# Design review: a minibinder against a Bacillota single-stranded DNA-binding protein

The target was the single-stranded DNA-binding protein from Bacillota, which protects exposed DNA during replication and repair.

Target sequence: MLNRVILIGNLTKDPELRYTPNGVAVATFTLAINRPYSGSNGEKETDFINIVAWRQLADLCANYLAKGKKAAVEGRLQTRSYDNKEGKKVYVTEVVADNVQFLSSQGSQASGSSGNNNSDPFAESGKPINISDDDLPF

Starting minibinder, 66 residues: SNPDTFLIRFDSDEDLDIAERLVRRILRRLASPEERREFMRQFRRQARDDPNARRLFRRLVRRLLS

In silico complex, binder last:
Amino acid sequence: MLNRVILIGNLTKDPELRYTPNGVAVATFTLAINRPYSGSNGEKETDFINIVAWRQLADLCANYLAKGKKAAVEGRLQTRSYDNKEGKKVYVTEVVADNVQFLSSQGSQASGSSGNNNSDPFAESGKPINISDDDLPF
Amino acid sequence: SNPDTFLIRFDSDEDLDIAERLVRRILRRLASPEERREFMRQFRRQARDDPNARRLFRRLVRRLLS
């Protein structure tokens, strides 16, 4: 059974970082992905895809991503449901990320004051904006 | 039933290099020729209706044949 999703888009909001009772990090964010409109000019359709990242990837997403940043996500689709206040079943579709590349996190501010935070003081200036599976500790 | 899930989405040709890198990474990590064949079948299916997926699919196939 194949379950593979590859998404490249921009974050609609800052990631939300949380921790489970067992201390496991989880980050959630939403990617906006535009479609080219094939009909008349100017009409754009945008997809909004919910992303969940776990463990060290969650921390990396929270550190390097923010509203408007561009990211590439490779992962697996999950569908879950819950009952809303009206008793209706609501389905939520999410992508659990296996890999994330941070496409807007270039070191454009690395030589200046600090558009970057100090939470990563050991990162070299000019750190690559693309973090692949080879660059992650998992 | 157990429907397969396959989706590749990105905005533009500027993302083609990144998207191809991710696809190649997935193909390398699939355990069997059958899994790789199914991946490419689903990819081709999406490419029929999605212009960005189609551009990526054609680029990938061209490079695999060369």

The site centred on the target's N-terminal strand, which the binder's strand joined through backbone hydrogen bonds to target L2, R4, I6 and I8. The following binder loop reached target I33 and N34, and the first helix lay over target I6, I8 and E74. All structures and binding effects here were computed, not measured.

Each variant was built on, and compared with, the incumbent, the best design at that point. Residues belong to the binder unless labelled as the target's.

## The loop, the strand and the first helix

Per the model, D11→E moved binding upward from the starting design. Aspartate in this loop had rested against target I33 and N34 and hydrogen-bonded to the latter's backbone. Glutamate kept those contacts and added a hydrogen bond to target N34, plausibly through its longer reach. This variant became the incumbent.

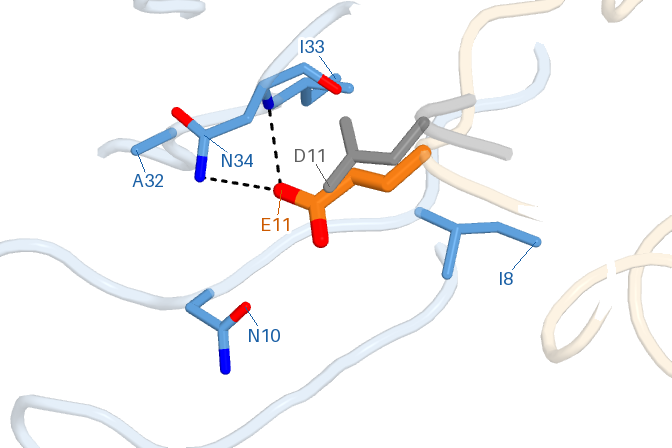
D11→E beside target I33 and N34, with the old side chain gray, the new one orange and target residues blue. The close-ups each come from a single predicted structure, whose polar contacts are dashed; some don't hold up in repeat predictions, and the text doesn't count them.

Model output for I8→A + E11→I + R29→N was severely impaired binding. No reliable placement of the binder emerged. Binder I8 had sat on target I6 and E11 had hydrogen-bonded to target N34, while R29 had no regular partner. Lost strand packing and lost loop polarity were both reasonable suspects, but neither was isolated.

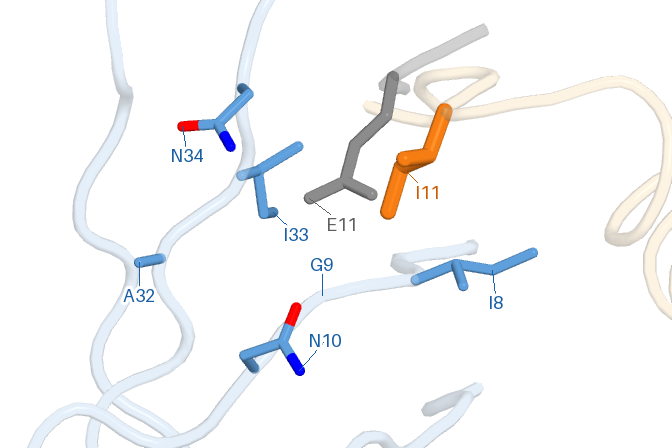
E11→I beside target I8, I33 and N34.

E11→D + I18→V + L22→F left the predicted stability of the complex about unchanged. In the first helix, valine preserved contact with target I8 and L103, and phenylalanine spread from target I6 onto A72, E74 and Q101. Aspartate gave up target I33 and the added hydrogen bond. A helix gain may have offset the loop loss, and the incumbent stayed.

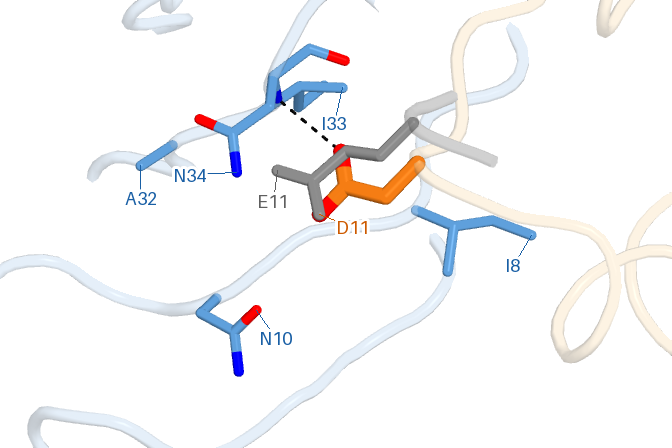
E11→D near target A32, I33 and N34.

With R9→K + R28→V + D50→Y, the binder's modelled hold became far looser. Lysine retained arginine's strand pairing, its packing against target L7 and I33, and its salt bridge to target D47. Positions 28 and 50 had no steady contacts before or after. Yet the binder shifted, and T5 lost its backbone bond to target L2 and its contact with target L77. The contacts did not reveal which substitution was responsible.

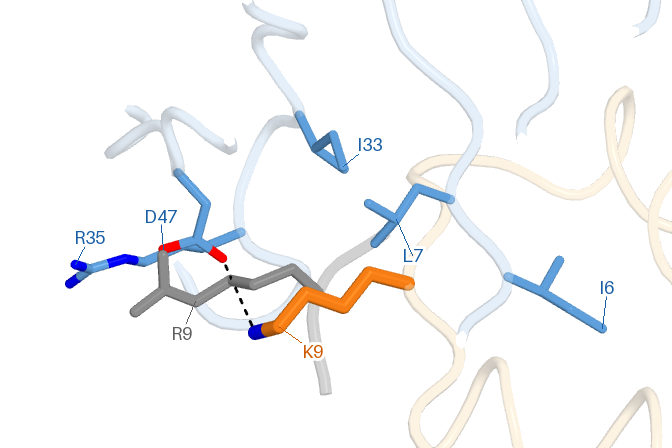
R9→K among target L7, I33, R35 and D47.

R9→W made predicted binding far weaker, leaving no trustworthy bound arrangement. Arginine had extended from the strand across target L7 and I33 to D47. Tryptophan cannot form that salt bridge, and its rigid ring system was probably hard to accommodate beside the paired strands.

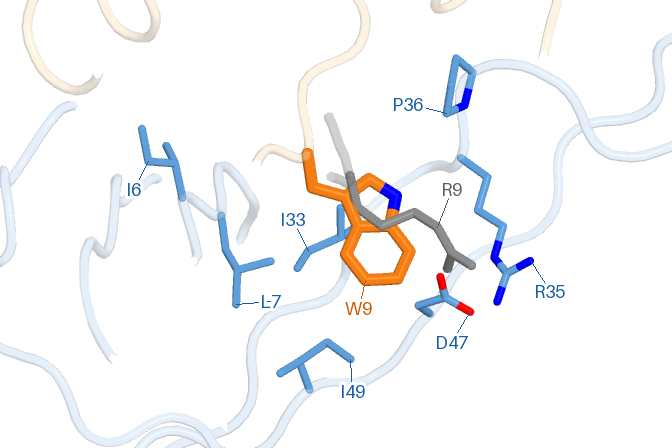
R9→W near target L7, I33, R35 and D47.

After I18→V + R21→Q + L22→M, all in the first helix, modelled binding moved upward. Leucine had reached only target I6, whereas methionine also covered target A72, V73 and E74. V18 still met target I8 and L103, and Q21 grazed target Q101 where arginine had lacked a partner. A flexible nonpolar chain fitting across the sheet was the likeliest benefit, though it was not tested alone. All three substitutions were carried forward.

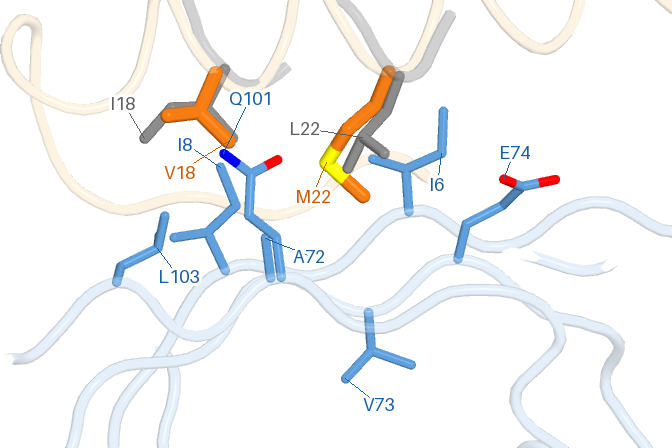
L22→M + I18→V against target I6, I8, A72, V73, E74 and L103.

## The loop and the aromatic positions

For N2→V + E11→F + R25→Q, the model returned greatly impaired binding. Phenylalanine lay along target I33 through P36, but the hydrogen bond to the target N34 backbone disappeared and the binder moved. In the helix, R25's hydrogen bond to target N99 gave way to a faint contact with target Q101, while V2 lost a marginal one with target L77. Broader packing apparently did not compensate for the polar losses.

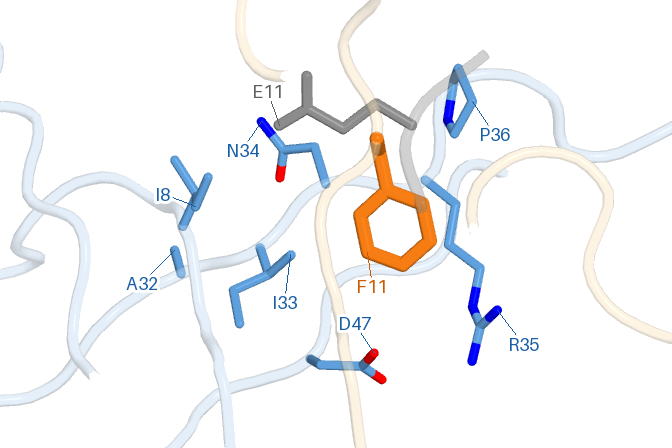
E11→F alongside target I33, N34, R35 and P36.

The predicted outcome of F10→L + E11→A + Q21→F was a strongly destabilized complex. Leucine still met target I8, but alanine only brushed target I8 and N34, without glutamate's hydrogen bond. Position 21 stayed at the fringe of target Q101. Elsewhere, T5 lost target N3, and F6 replaced F39 against target R4. Trimming adjacent loop side chains may have weakened that end of the interface.

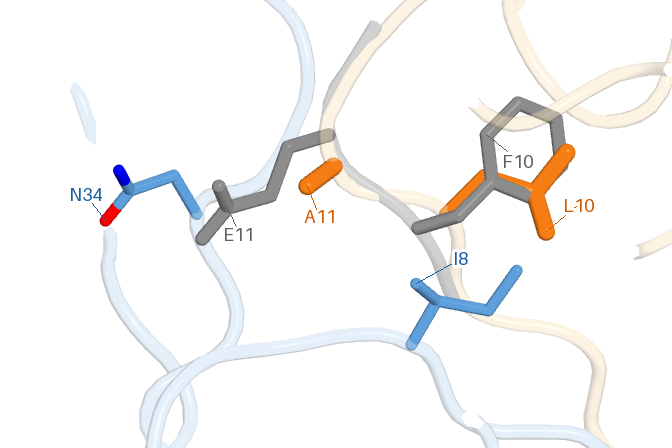
E11→A + F10→L near target I8 and N34, with the old binder laid onto the new pose.

The change F6→W loosened the binder's computed hold. Phenylalanine on the strand had leaned on target L2. Tryptophan kept that contact and reached target R4, which F39 in the second helix no longer touched. The larger ring seemed to have displaced an existing contact to make its own.

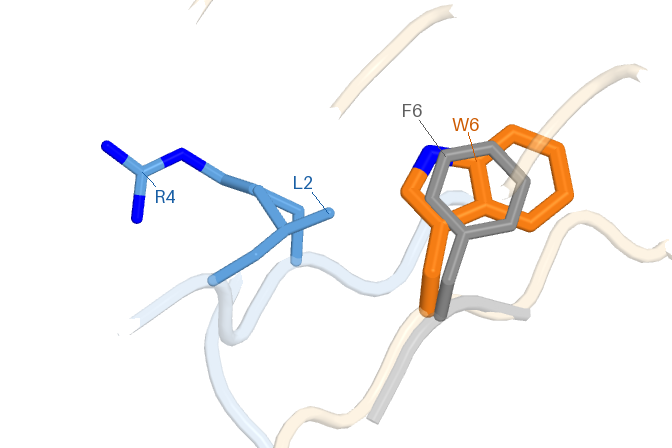
F6→W beside target L2 and R4, with the old binder superposed on the new pose.

F6→W + F10→Y + R25→A made binding much weaker in the prediction. W6 moved from target L2 to R4 and I6, tyrosine remained on target I8, and alanine lost the hydrogen bond to target N99. As the binder shifted, M40 gained target F138, but binder I8 left target I6 and Q42 left target L2. The loss exceeded that from F6→W alone, suggesting a further cost from the tyrosine hydroxyl, the missing arginine or both.

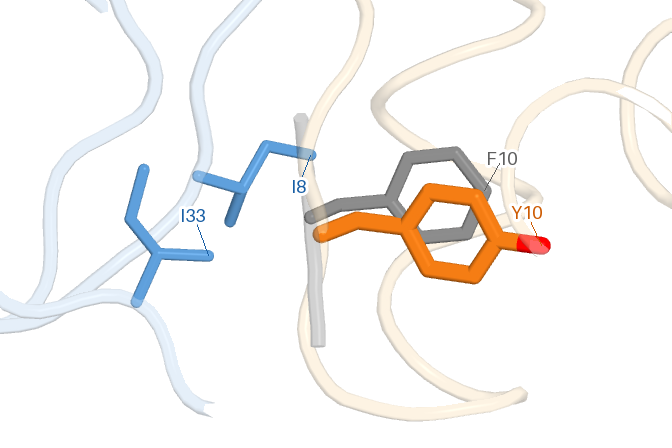
F10→Y near target I8 and I33, with the old binder laid onto the new pose.

## Side chains along the paired strand

Per the model, L7→I + R9→A + L60→V moved binding neither up nor down, and the incumbent remained. Isoleucine preserved the backbone pairing and the contact with target V5, while position 60 stayed off the interface. Alanine kept its backbone bonds and target I33 but lost target L7 and the salt bridge to target D47. It also removed a positive charge near target R35, which now paired with binder D50. These electrostatic changes may have roughly cancelled.

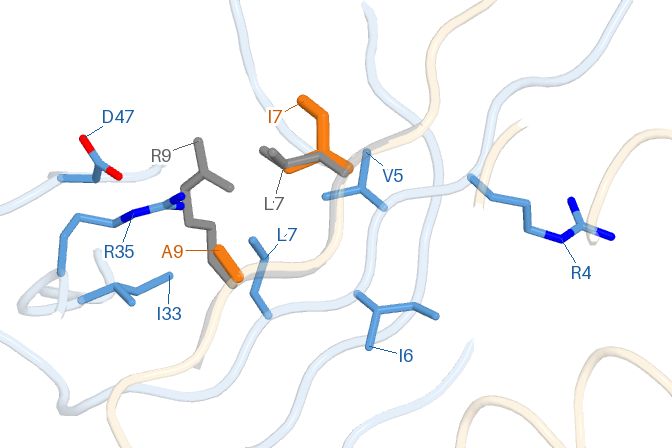
R9→A + L7→I near target V5, I33, R35 and D47.

Model output for R9→M + R25→T + L30→V showed sharply impaired binding. Methionine kept the strand pairing and contacted target L7, I33, D47 and I49, without a salt bridge. T25 lost the hydrogen bond to target N99, and V30 lost a slight contact with target R4. The binder repositioned, taking T5 off target N3 and L77 and moving F6 from target L2 to R4 and I6. Nonpolar bulk against an aspartate may have been costly, as may the loss of R25.

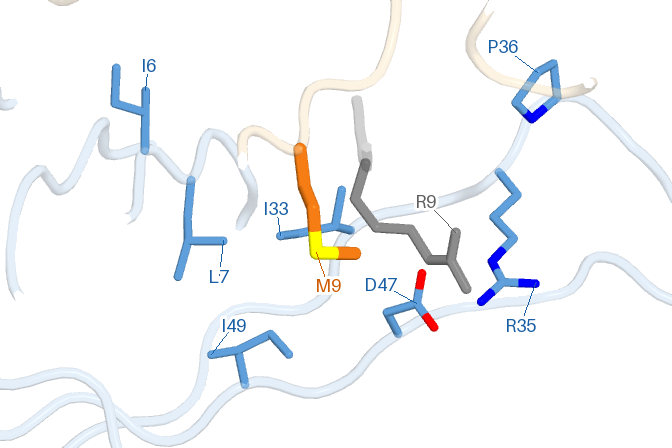
R9→M among target L7, I33, D47 and I49.

T5→R + R9→A + Q21→E left the complex about as stable in the model, and was not adopted. Arginine retained threonine's packing against target N3 and L77 and its backbone bond to target R4, but not the one to target L2. E21 merely skimmed target Q101, as glutamine had. Alanine again preserved the strand pairing, supporting the inference that the salt bridge to target D47 was dispensable.

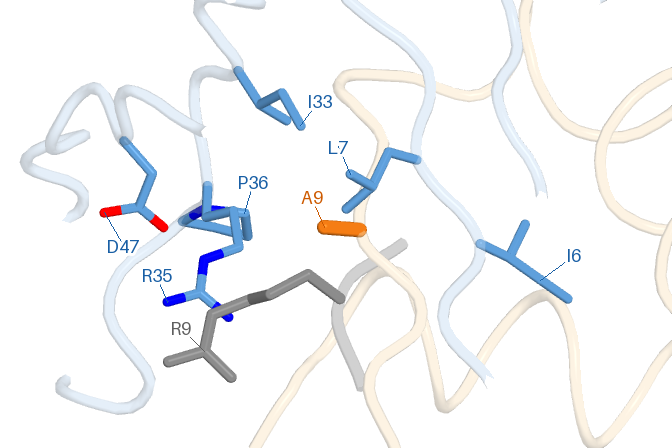
R9→A beside target L7, I33, R35 and D47.

After D4→N + T5→R + Q21→E, the predicted hold was neither tighter nor looser. Asparagine exchanged a hydrogen bond to the target L2 backbone for simple packing. R5 kept threonine's contacts and added a hydrogen bond to the backbone of target L77, while E21 remained peripheral. The polar gain and loss perhaps balanced, and the incumbent stood.

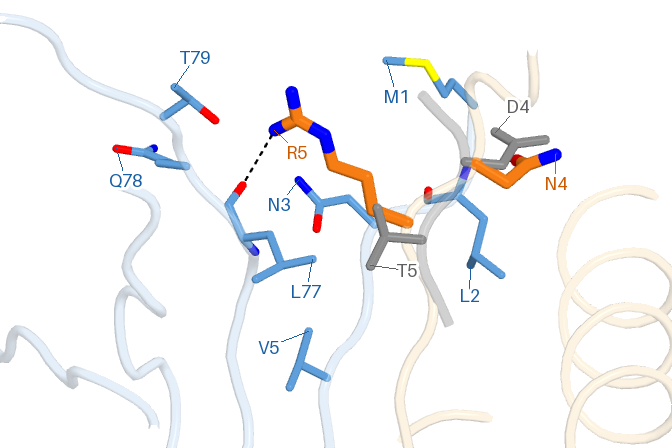
T5→R + D4→N near target L2, N3 and L77.

## The ends of the paired strand

F10→N made computed binding far weaker, and the binder could not be placed with confidence. Phenylalanine, just beyond the strand, had covered target I8. A small polar amide was presumably a poor partner for that hydrophobic side chain.

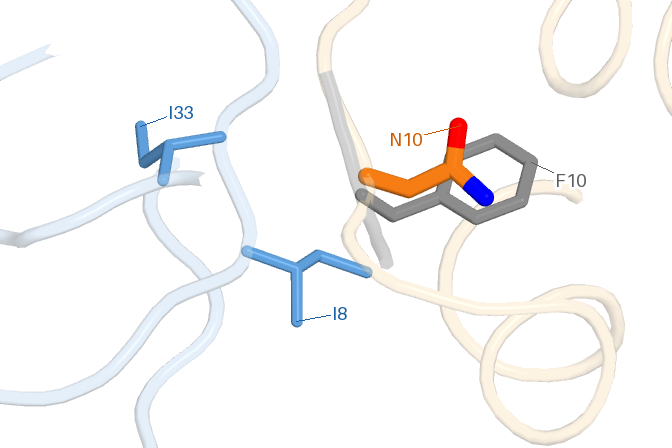
F10→N beside target I8 and I33.

Relative to the incumbent, F10→Q sent modelled binding steeply downward. Glutamine made only glancing contact with target I8, the binder shifted, and F39 lost target R4. The longer amide was no substitute for the ring either, suggesting a need for nonpolar bulk here.

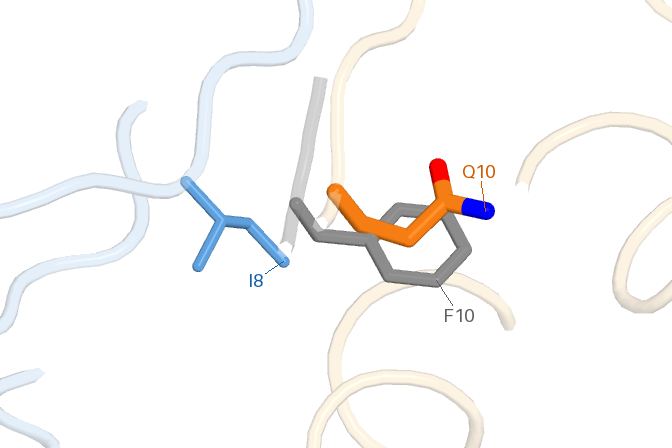
F10→Q next to target I8, with the old binder superposed on the new pose.

For S1→K + E11→L + P51→I, the model reported heavily impaired binding. Leucine lay against target G9, I33 and K70 instead of hydrogen-bonding to target N34. In the third helix, I51 made fuller contact with target P36 than proline had, and position 1 remained unengaged. The result was consistent with the loop preferring a polar partner for target N34, although removing the proline could also have mattered.

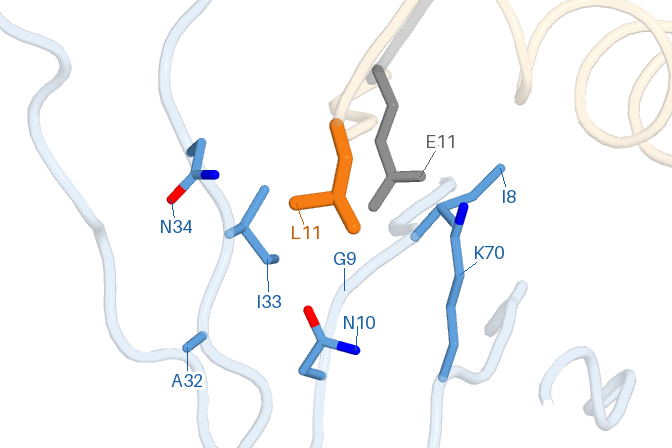
E11→L near target G9, I33, N34 and K70.

The predicted outcome of N2→P + P3→Y + T5→I was a more stable complex. Isoleucine kept threonine's backbone bonds to target L2 and R4 and its packing against target N3 and L77. Y3 lightly touched target M1 as well as L2, and P2 lost a faint contact with target L77. Farther away, R24 and V61 gained target I129 and F138, respectively. A strand-favoring, more hydrophobic residue may have suited target L77, but the local contacts changed too little to establish a cause. This variant became the incumbent.

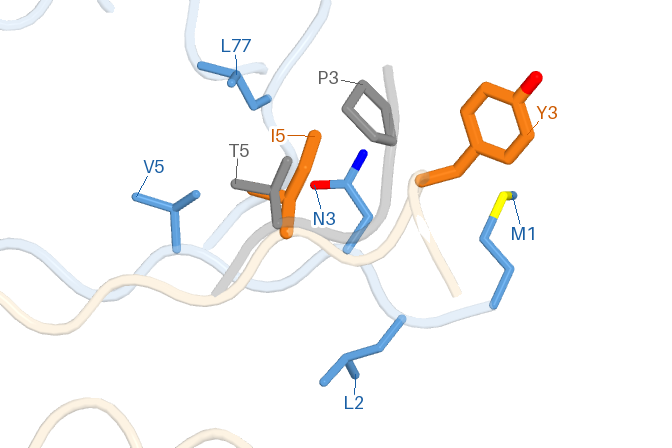
T5→I + P3→Y near target M1, L2, N3 and L77, with the old binder laid onto the new pose.

The change E11→Y + P33→R + E38→M loosened the expected hold. Tyrosine hydrogen-bonded to target N10 and still touched target N34, but lost the bond to its backbone and the contact with target I33. In the second helix, R33 gained target F138, while M38 had less contact with target L2 than glutamate. The binder shifted, bringing L27 and R36 onto target F138 and taking R24 and R28 off target I129 and M22 off target I8. Loss of the loop's acid again offered a possible explanation.

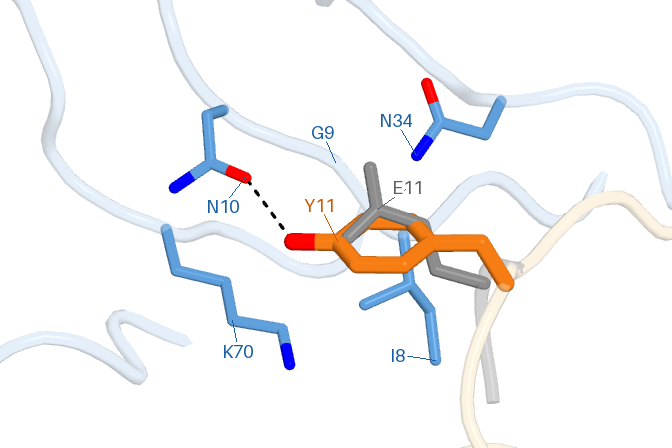
E11→Y near target N10, N34 and K70, with the old binder superposed on the new pose.

## The whole interface

The best design overall carried N2→P + P3→Y + T5→I + D11→E + I18→V + R21→Q + L22→M. It was predicted to bind far better than the start, with a confidently modelled interface.

Final sequence: SPYDIFLIRFESDEDLDVAEQMVRRILRRLASPEERREFMRQFRRQARDDPNARRLFRRLVRRLLS

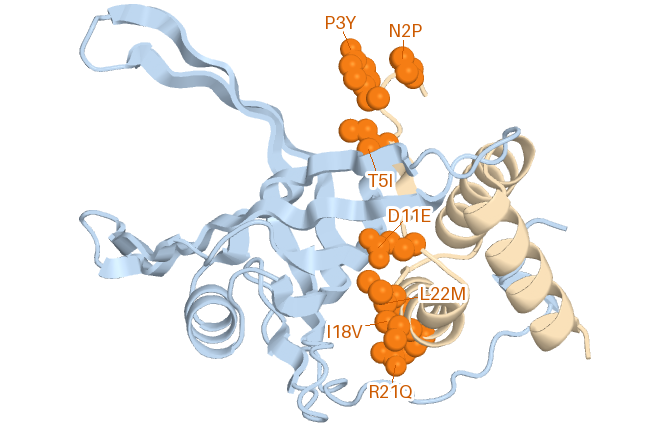
The final complex, with the target pale blue, the binder pale orange and side chains that differ from the start as orange spheres.

## What the target wanted from a binder

The predictions favored a strand pairing with target L2 through I8 by way of binder positions 5, 7 and 9. Isoleucine at 5 belonged to an improved variant, and arginine there was tolerated, as was isoleucine at 7. Position 9 accepted arginine or alanine but not tryptophan, while lysine and methionine appeared only in combinations that fared badly. At 6, phenylalanine was preferred to tryptophan.

In the loop, the model favored phenylalanine at 10 against target I8, and polar amides there were clearly substitutions to avoid. Glutamate at 11, hydrogen-bonded to target N34, outperformed aspartate. Every variant with a nonpolar or aromatic residue at 11 lost ground, though each carried other substitutions.

On the first helix, the favored combination placed valine at 18 against target I8 and L103, and methionine at 22 across target I6 and A72 through E74. R25, hydrogen-bonded to target N99, looked worth keeping, since all variants replacing it did far worse, although none isolated it. D15's salt bridge to target K70 and I26's packing against target R4, I6 and E74 went untested, and the value of the contacts with the target's C-terminal tail remained uncertain. Overall, the predictions favored preserving the strand pairing and the loop's hydrogen bonding over adding bulk simply to touch more of the target.